# Fitting an antibody Fv to a YARHG domain

An arginine ends the target chain, placing a positive side chain beside the terminal carboxylate at the antibody's binding site. The target is a YARHG domain-containing protein from Hyphomicrobiales, possibly just one domain of it. All structures and effects here come from computation, and none from experiment.

Target: MADQPCDQLWQQRNSIFKAGGYCFRTPRAIAAFGNAGCKYDNILDVPLSARDRQVVNDIQRIERIKACPR

Starting Fv: VH: EVQLVESGGGVVQPGGSLRLSCAASGFDSDDYEDSWIRQAPGKGLEWVSGIFDKGGRTYYRDSVKGRFTISRDNSRKTLYLQMNSLRAEDTAVYYCARREYGEYSNRLKYYWGQGTTVTVSS VL: DIVMTQTPLSLPVTPGEPASISCRSNQDVLPSLSRNAIEWYLQKPGQSPRLLIYKASNRASGVPDRFSGSGAGTDFTLRISRVEAEDVGVYYCMQLGLDTLTFGQGTKVDIK

Co-folded model of the target and the binder:
Amino acid sequence: MADQPCDQLWQQRNSIFKAGGYCFRTPRAIAAFGNAGCKYDNILDVPLSARDRQVVNDIQRIERIKACPR
Amino acid sequence: EVQLVESGGGVVQPGGSLRLSCAASGFDSDDYEDSWIRQAPGKGLEWVSGIFDKGGRTYYRDSVKGRFTISRDNSRKTLYLQMNSLRAEDTAVYYCARREYGEYSNRLKYYWGQGTTVTVSS
Amino acid sequence: DIVMTQTPLSLPVTPGEPASISCRSNQDVLPSLSRNAIEWYLQKPGQSPRLLIYKASNRASGVPDRFSGSGAGTDFTLRISRVEAEDVGVYYCMQLGLDTLTFGQGTKVDIK
Repeated sequence: MADQPCDQLWQQRNSIFKAGGYCFRTPRAIAAFGNAGCKYDNILDVPLSARDRQVVNDIQRIERIKACPR
Repeated sequence: EVQLVESGGGVVQPGGSLRLSCAASGFDSDDYEDSWIRQAPGKGLEWVSGIFDKGGRTYYRDSVKGRFTISRDNSRKTLYLQMNSLRAEDTAVYYCARREYGEYSNRLKYYWGQGTTVTVSS
Repeated sequence: DIVMTQTPLSLPVTPGEPASISCRSNQDVLPSLSRNAIEWYLQKPGQSPRLLIYKASNRASGVPDRFSGSGAGTDFTLRISRVEAEDVGVYYCMQLGLDTLTFGQGTKVDIK
């Protein structure tokens, strides 16, 4: 995970939110994942399992440590 | 102006409780990580607890798990530390600290409050 | 558990001379990112700590170029090329983990 490129980490993290039904707000995320059929406008409302929440948190922390582009 | 201001410190007996607050103001970014870090008299820095995202998953050093609870009220821009079952070894200055990842992810800003003192004594 | 060991713990210095502080981790918590996870802090007397070095070797904004960091894996060094009186204080290394932050014991730098 930590040795993955920044774009791959970004895609993995956001693919979890896509599967959870998040309505993306940034142009990059909309272009990559689309909003068709999305359910949640607030990222905090997206129903992630405890396991998926931990994966998202780990990836986000790795992105910060790597100084990945936002 | 960016500020972190701690409050809620005091003197308590062993087994007592305190709730620390940290008011944050002047921050523009929503990409940050918050921590409580303590320093016992004459000792070094010790990380205590953190919240590393808006969703609020909490992390603790082992010696405080089950006794301390970190929380954050995003609407009030306030970080809390509920400290229960306090012990003499919890005596320290408690700092709140924020790692802010601004518009450029390669520019780290790390802000510290001035600290609030907790004394646990018989 | 992660332990960061600093040597020396006390470092008396003469102004104008170099100083060097070693920091060793008992675990390489993020092996491909070992350098990214290392930071150095200075706590001057009566003040809150401030960031000096991040990613093992990058100076934070406003930090003089007499401060430099190096190292890899589990062994890291902070160097001050010529110590000034304003450099007095306690220096900490710190390692980022996924769910923790771990500080070294601190090195007190003081004028002889």

HC and LC mark the antibody's heavy and light chains, each numbered sequentially. Initially, HC D31 and E33 form salt bridges with target arginines, while LC loops gather around target I65. Each design is built on, and compared with, the best so far: the incumbent.

## 1. LC N36Y

What does LC N36Y do in CDR-L1? It underperforms badly in silico. The asparagine rests against target I65 and hydrogen-bonds to its backbone. The tyrosine variant cannot be placed reliably, so the cause is uncertain.

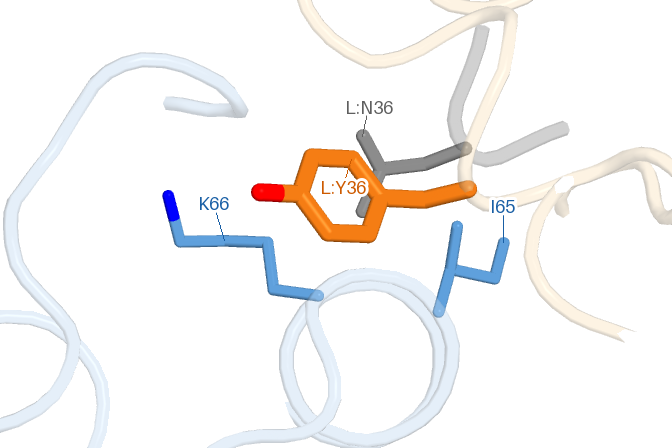
LC N36Y near target I65 and K66, with the old side chain gray, the new one orange and target residues blue. Dashes in these pictures mark polar contacts in a single prediction; a bond that most other predictions lack is treated as absent in the text.

## 2. HC D53G, LC L101Q

How does HC D53G fare with LC L101Q? The modelled interaction gets weaker. HC D53 only grazes target N57 and Q60, and LC L101 only grazes target R61. With no dependable model of the variant, these faint contacts leave the loss unexplained.

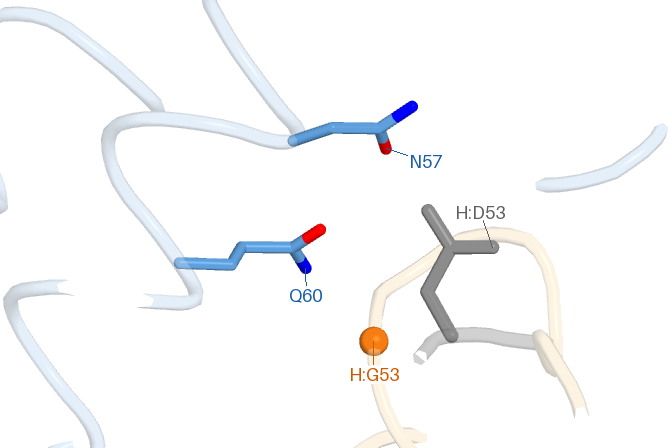
HC D53G near target N57 and Q60.

## 3. HC E33D/K54P

What follows from HC E33D/K54P, in CDR-H1 and CDR-H2? The design outperforms the start in silico and becomes the incumbent.

The pose shifts. The shorter acid trades salt bridges with target R61 and R64 for one with R70, while still leaning on R64. Where lysine merely brushed target L44, proline sits against R13 and Q60 and makes a backbone hydrogen bond to Q60. HC G102 also gains a backbone bond with target R70. Removing a positive charge may suit this arginine-rich surface, but the mutations share the credit.

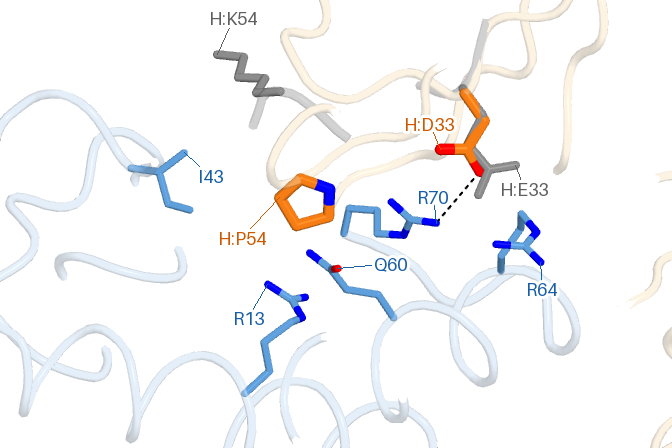
HC E33D/K54P with target R13, Q60, R64 and R70, the old binder overlaid on the new pose.

## 4. HC D31S/Y101R

How does HC D31S/Y101R compare? It is expected to be a much weaker binder. Both original residues lie against target R70, HC D31 with a salt bridge. Removing an acid and adding a base could create repulsion, though the variant's placement is too uncertain to tell.

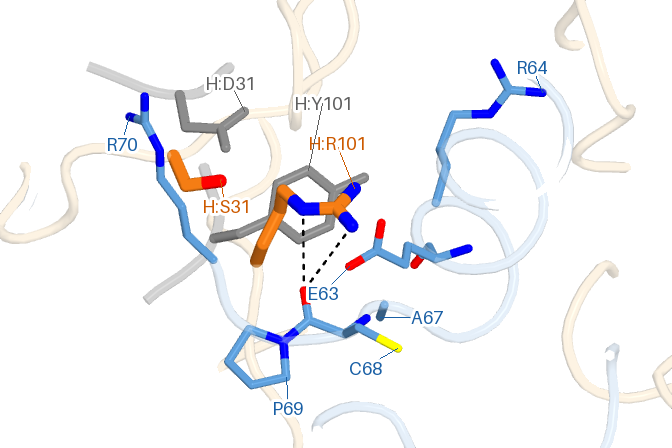
HC D31S/Y101R near target R64, A67 and R70.

## 5. HC R57K, LC T100S

What about the conservative pair HC R57K and LC T100S? The modelled interaction gets much weaker. HC R57 touches and hydrogen-bonds to target N57, whereas LC T100 has no lasting contact. Lysine may fail to reproduce arginine's bonding, but no trustworthy pose emerges to check this.

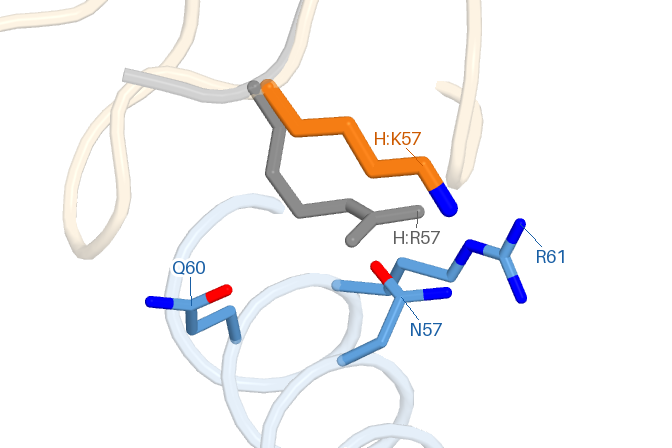
HC R57K overlaid on the earlier pose, near target N57, Q60 and R61.

## 6. HC Y101D/G102V

Where does HC Y101D/G102V in CDR-H3 lead? It underperforms sharply in silico. In the incumbent, the tyrosine lies against target R70 and the glycine bonds with it backbone to backbone. The variant has no reliable placement; losing the ring or restricting the backbone might outweigh the added negative charge.

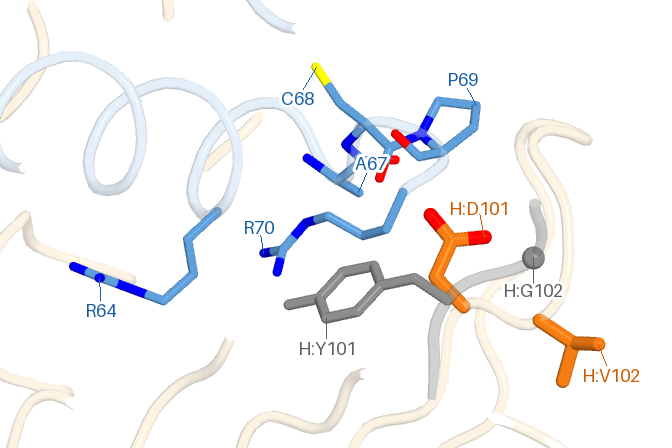
HC Y101D/G102V overlaid on the earlier pose, near target R64, P69 and R70.

## 7. LC N36Y/L98W

What happens with LC N36Y/L98W, in CDR-L1 and CDR-L3? The design is expected to be a much stronger binder and takes over as the incumbent.

Tyrosine extends position 36's contact from target I65 to K66. Tryptophan keeps leucine's contact with target R61 and backbone bond to R64, and adds D58, I62 and a backbone bond to R61. The broad rings plausibly cover more of this helix's nonpolar surface. LC N36Y fared poorly in design 1, so its effect seems to depend on the new pose or its partner mutation.

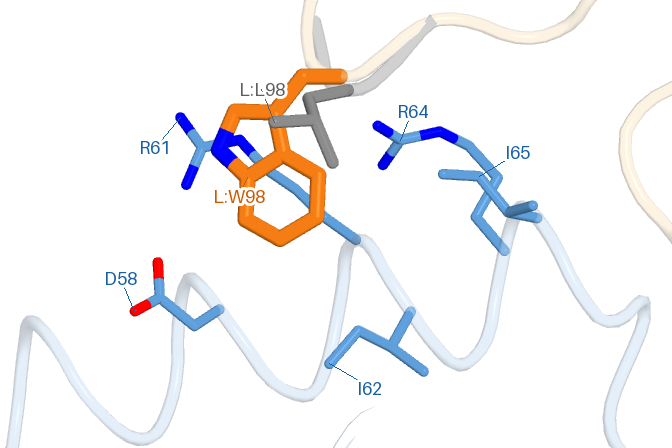
LC L98W with target D58, R61, I62, R64 and I65.

## 8. HC G55L

What does HC G55L change in CDR-H2? The modelled interaction gets stronger, giving a new incumbent.

Glycine only skims target I43 and L44. Leucine nestles against target F17, R53, V56 and N57, and neighbouring HC P54 now reaches F17. Burying this largely nonpolar patch apparently outweighs the loss of backbone bonds from HC D53 to target R70 and HC P54 to target Q60.

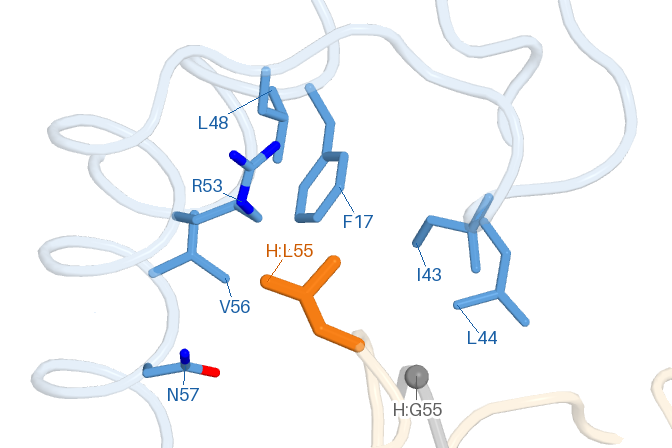
HC G55L with target F17, R53, V56 and N57.

## 9. LC G97L

And LC G97L in CDR-L3? It performs about the same in silico and is not kept. Glycine and leucine both make only glancing contact with target I65, so the added side chain probably finds little to bury.

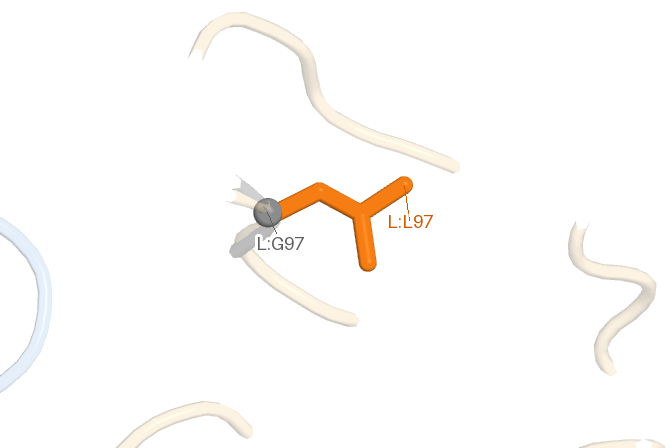
LC G97L, with no target residue close enough to draw.

## 10. HC L55V/Y104H

How does HC L55V/Y104H do? It is expected to be a weaker binder. The shorter valine only brushes target F17, L44, V56 and Q60. In CDR-H3, histidine gives up tyrosine's contact with target R28 and just grazes P69. Either loss could be responsible.

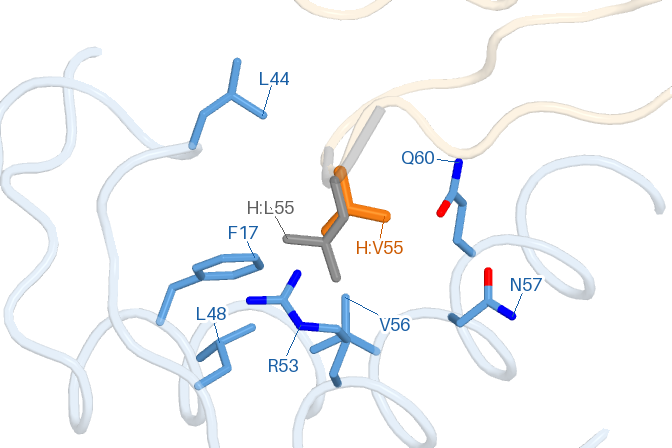
HC L55V near target F17, L44, V56 and Q60.

## 11. HC L55Y/Y101R

What results from HC L55Y/Y101R? The modelled interaction weakens greatly. Tyrosine retains target F17 and V56 but exchanges R53 and N57 for I43 and Q60. Arginine stays against target A67 and R70 and bonds to the backbone of E63 and C68. However, HC D31 and D33 lose their salt bridges with target R70, perhaps disturbed by the added positive charge.

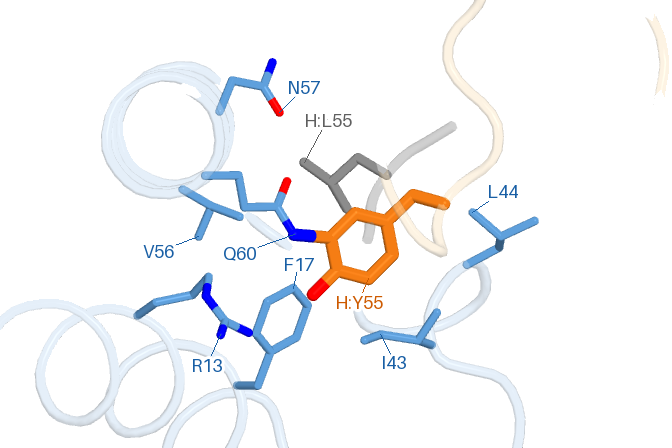
HC L55Y with target F17, I43, V56 and Q60.

## 12. HC D33E, LC W98L

What comes of the reversions HC D33E and LC W98L? The design falls far below the incumbent in silico. Glutamate preserves the contact with target R64 and the salt bridge with R70. Leucine keeps target R61 but loses I62, I65 and the backbone bond to R64. The visible losses are at LC 98, though the longer acid may also contribute.

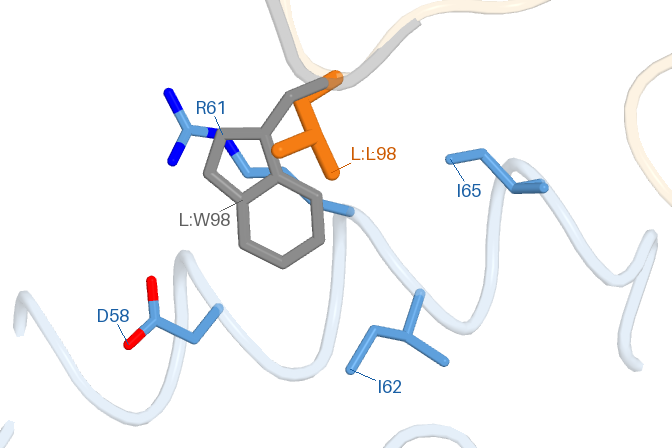
LC W98L near target R61, I62 and I65.

## 13. HC D31M

What is the effect of HC D31M in CDR-H1? The modelled interaction is essentially unchanged, and the incumbent stays. Methionine forfeits the salt bridge with target R70 but lies against both R70 and R13. Contact along the arginine side chains may compensate for the lost charge pair.

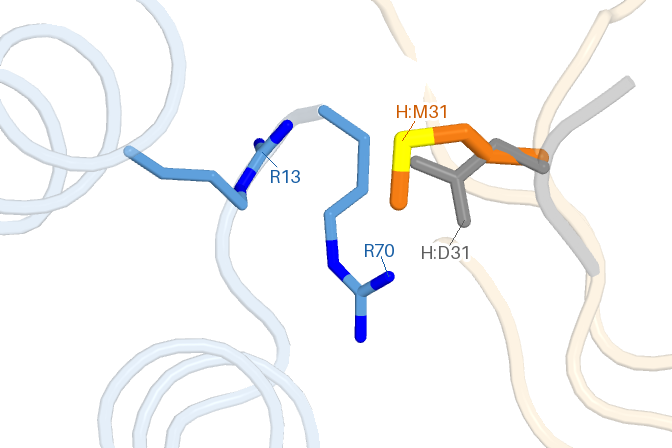
HC D31M with target R13 and R70.

## 14. HC D33I/E103R

How does HC D33I/E103R turn out? It is expected to be a far weaker binder. HC D33 pairs with target R70, while HC E103 touches target R28 and bonds to it through the backbone. Removing both acids and adding a base plausibly conflicts with these arginines, but the variant cannot be positioned with confidence.

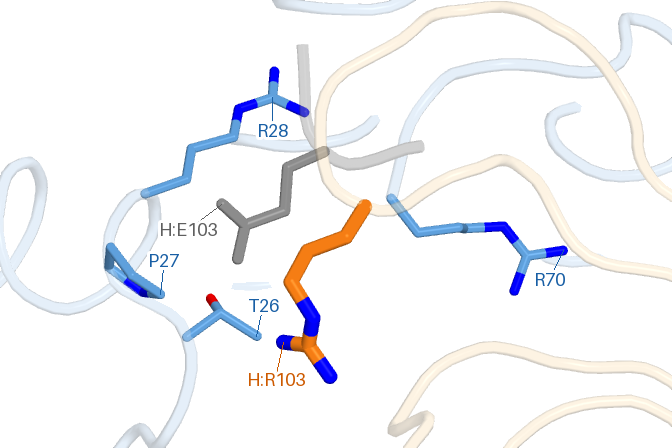
HC E103R overlaid on the earlier pose, near target R28 and R70.

## 15. HC L55F, LC W98L

What does HC L55F give with LC W98L? It underperforms by a wide margin in silico. Phenylalanine keeps target F17, R53 and V56, swapping N57 for L48. LC L98 holds target R61 and the backbone bond to R64 but loses I62 and I65. Poorer ring fit, reduced helix coverage or both could be at work.

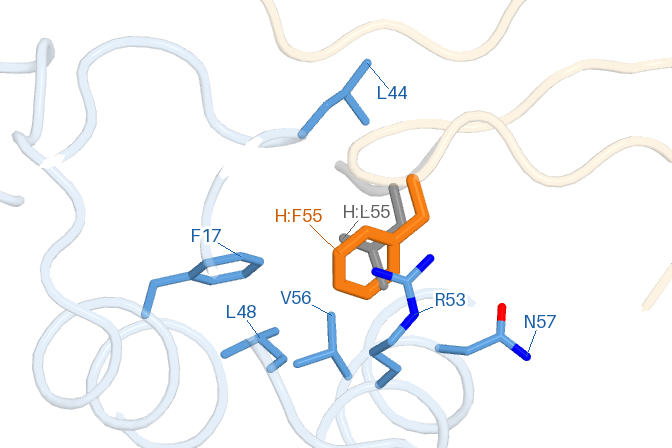
HC L55F with target F17, L48, R53 and V56.

## 16. HC P54Y

What happens with HC P54Y in CDR-H2? The modelled interaction gets much weaker. Proline sits against target F17 and Q60. Tyrosine keeps Q60, gains I43 and hydrogen-bonds to R13, but loses F17. The new contacts evidently do not compensate, perhaps because proline also holds the loop in shape.

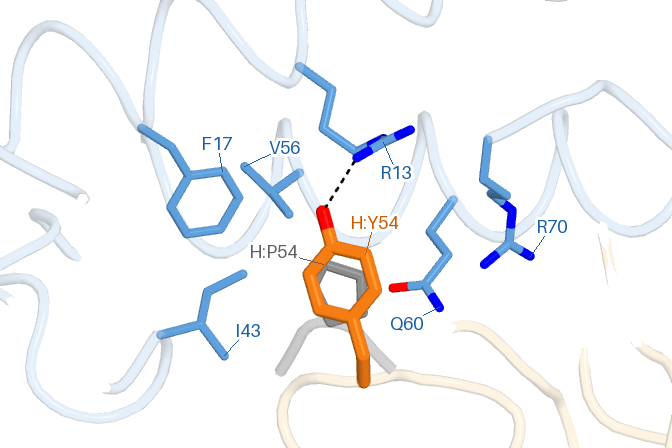
HC P54Y with target R13, F17, I43 and Q60.

## 17. HC Y101W, LC L30P

How does HC Y101W fare with LC L30P? A much weaker binder is expected. Tryptophan keeps target R70 but leaves A67 for Q60, E63 and R64. Proline loses leucine's faint contact with target I65. LC L33 also parts from target K66, and LC W98 from target R61, suggesting that either mutation may unsettle the light chain's fit.

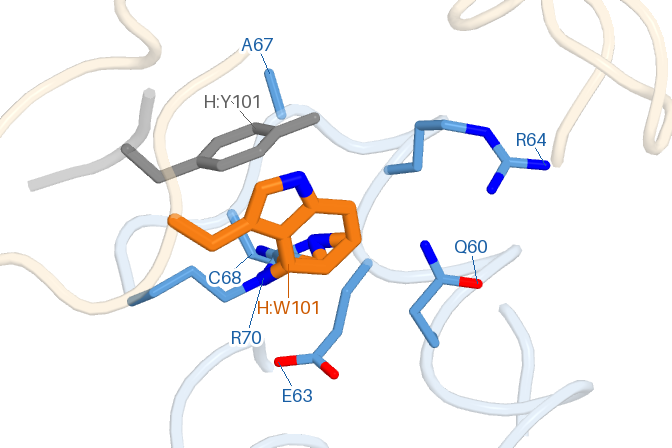
HC Y101W with target Q60, E63, R64 and R70.

## 18. HC R57N, LC W98L

What about HC R57N with LC W98L? It roughly matches the incumbent in silico and is not adopted. Asparagine hydrogen-bonds to target N57, which arginine simply rested against. Leucine again loses target I62 and I65, keeping R61 and the backbone bond to R64. The new bond may offset that loss, or tryptophan may matter less than designs 12 and 15 suggest.

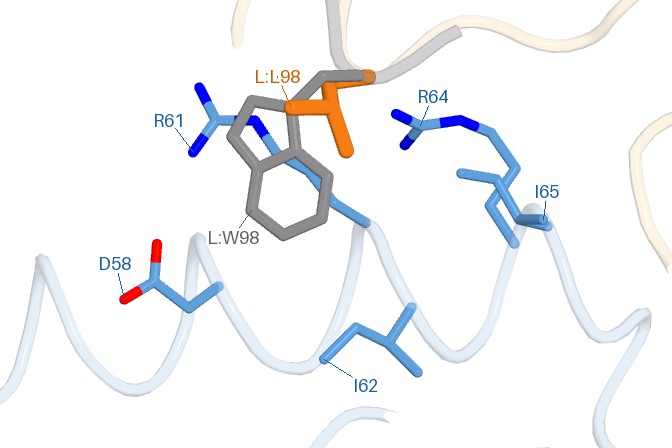
LC W98L near target R61, I62, R64 and I65.

## What this target wants

Design 8 is the best overall, carrying HC E33D/K54P/G55L and LC N36Y/L98W. Its interface is confidently modelled, and it is expected to be a much stronger binder than the start.

Its sequence: VH: EVQLVESGGGVVQPGGSLRLSCAASGFDSDDYDDSWIRQAPGKGLEWVSGIFDPLGRTYYRDSVKGRFTISRDNSRKTLYLQMNSLRAEDTAVYYCARREYGEYSNRLKYYWGQGTTVTVSS VL: DIVMTQTPLSLPVTPGEPASISCRSNQDVLPSLSRYAIEWYLQKPGQSPRLLIYKASNRASGVPDRFSGSGAGTDFTLRISRVEAEDVGVYYCMQLGWDTLTFGQGTKVDIK

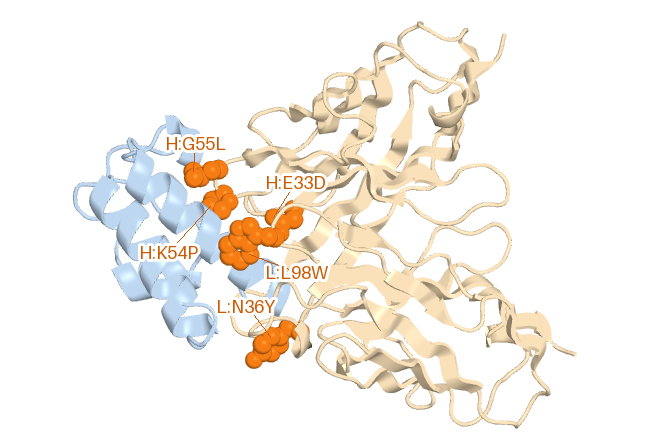
The final complex, with the target pale blue, the binder pale orange and side chains that differ from the start as orange spheres.

Around target R64 and R70, the predictions favor a short acid at HC 33, with HC Y101 and G102 lying along the target's tail. Methionine can replace the acid at HC 31.

At the patch formed by target F17 and V56, they favor proline at HC 54 and leucine at HC 55, the positions best supported by single mutations. Valine and aromatics at HC 55 fare worse, though only in paired mutations.

Along target R61 to K66, they favor aromatics at LC 36 and 98 together, although leucine at LC 98 is tolerated alongside HC R57N. Extra bulk at LC 97 adds nothing.

The predictions disfavor tyrosine at HC 54 and designs that bring arginine into CDR-H3, opposite target R28 and R70.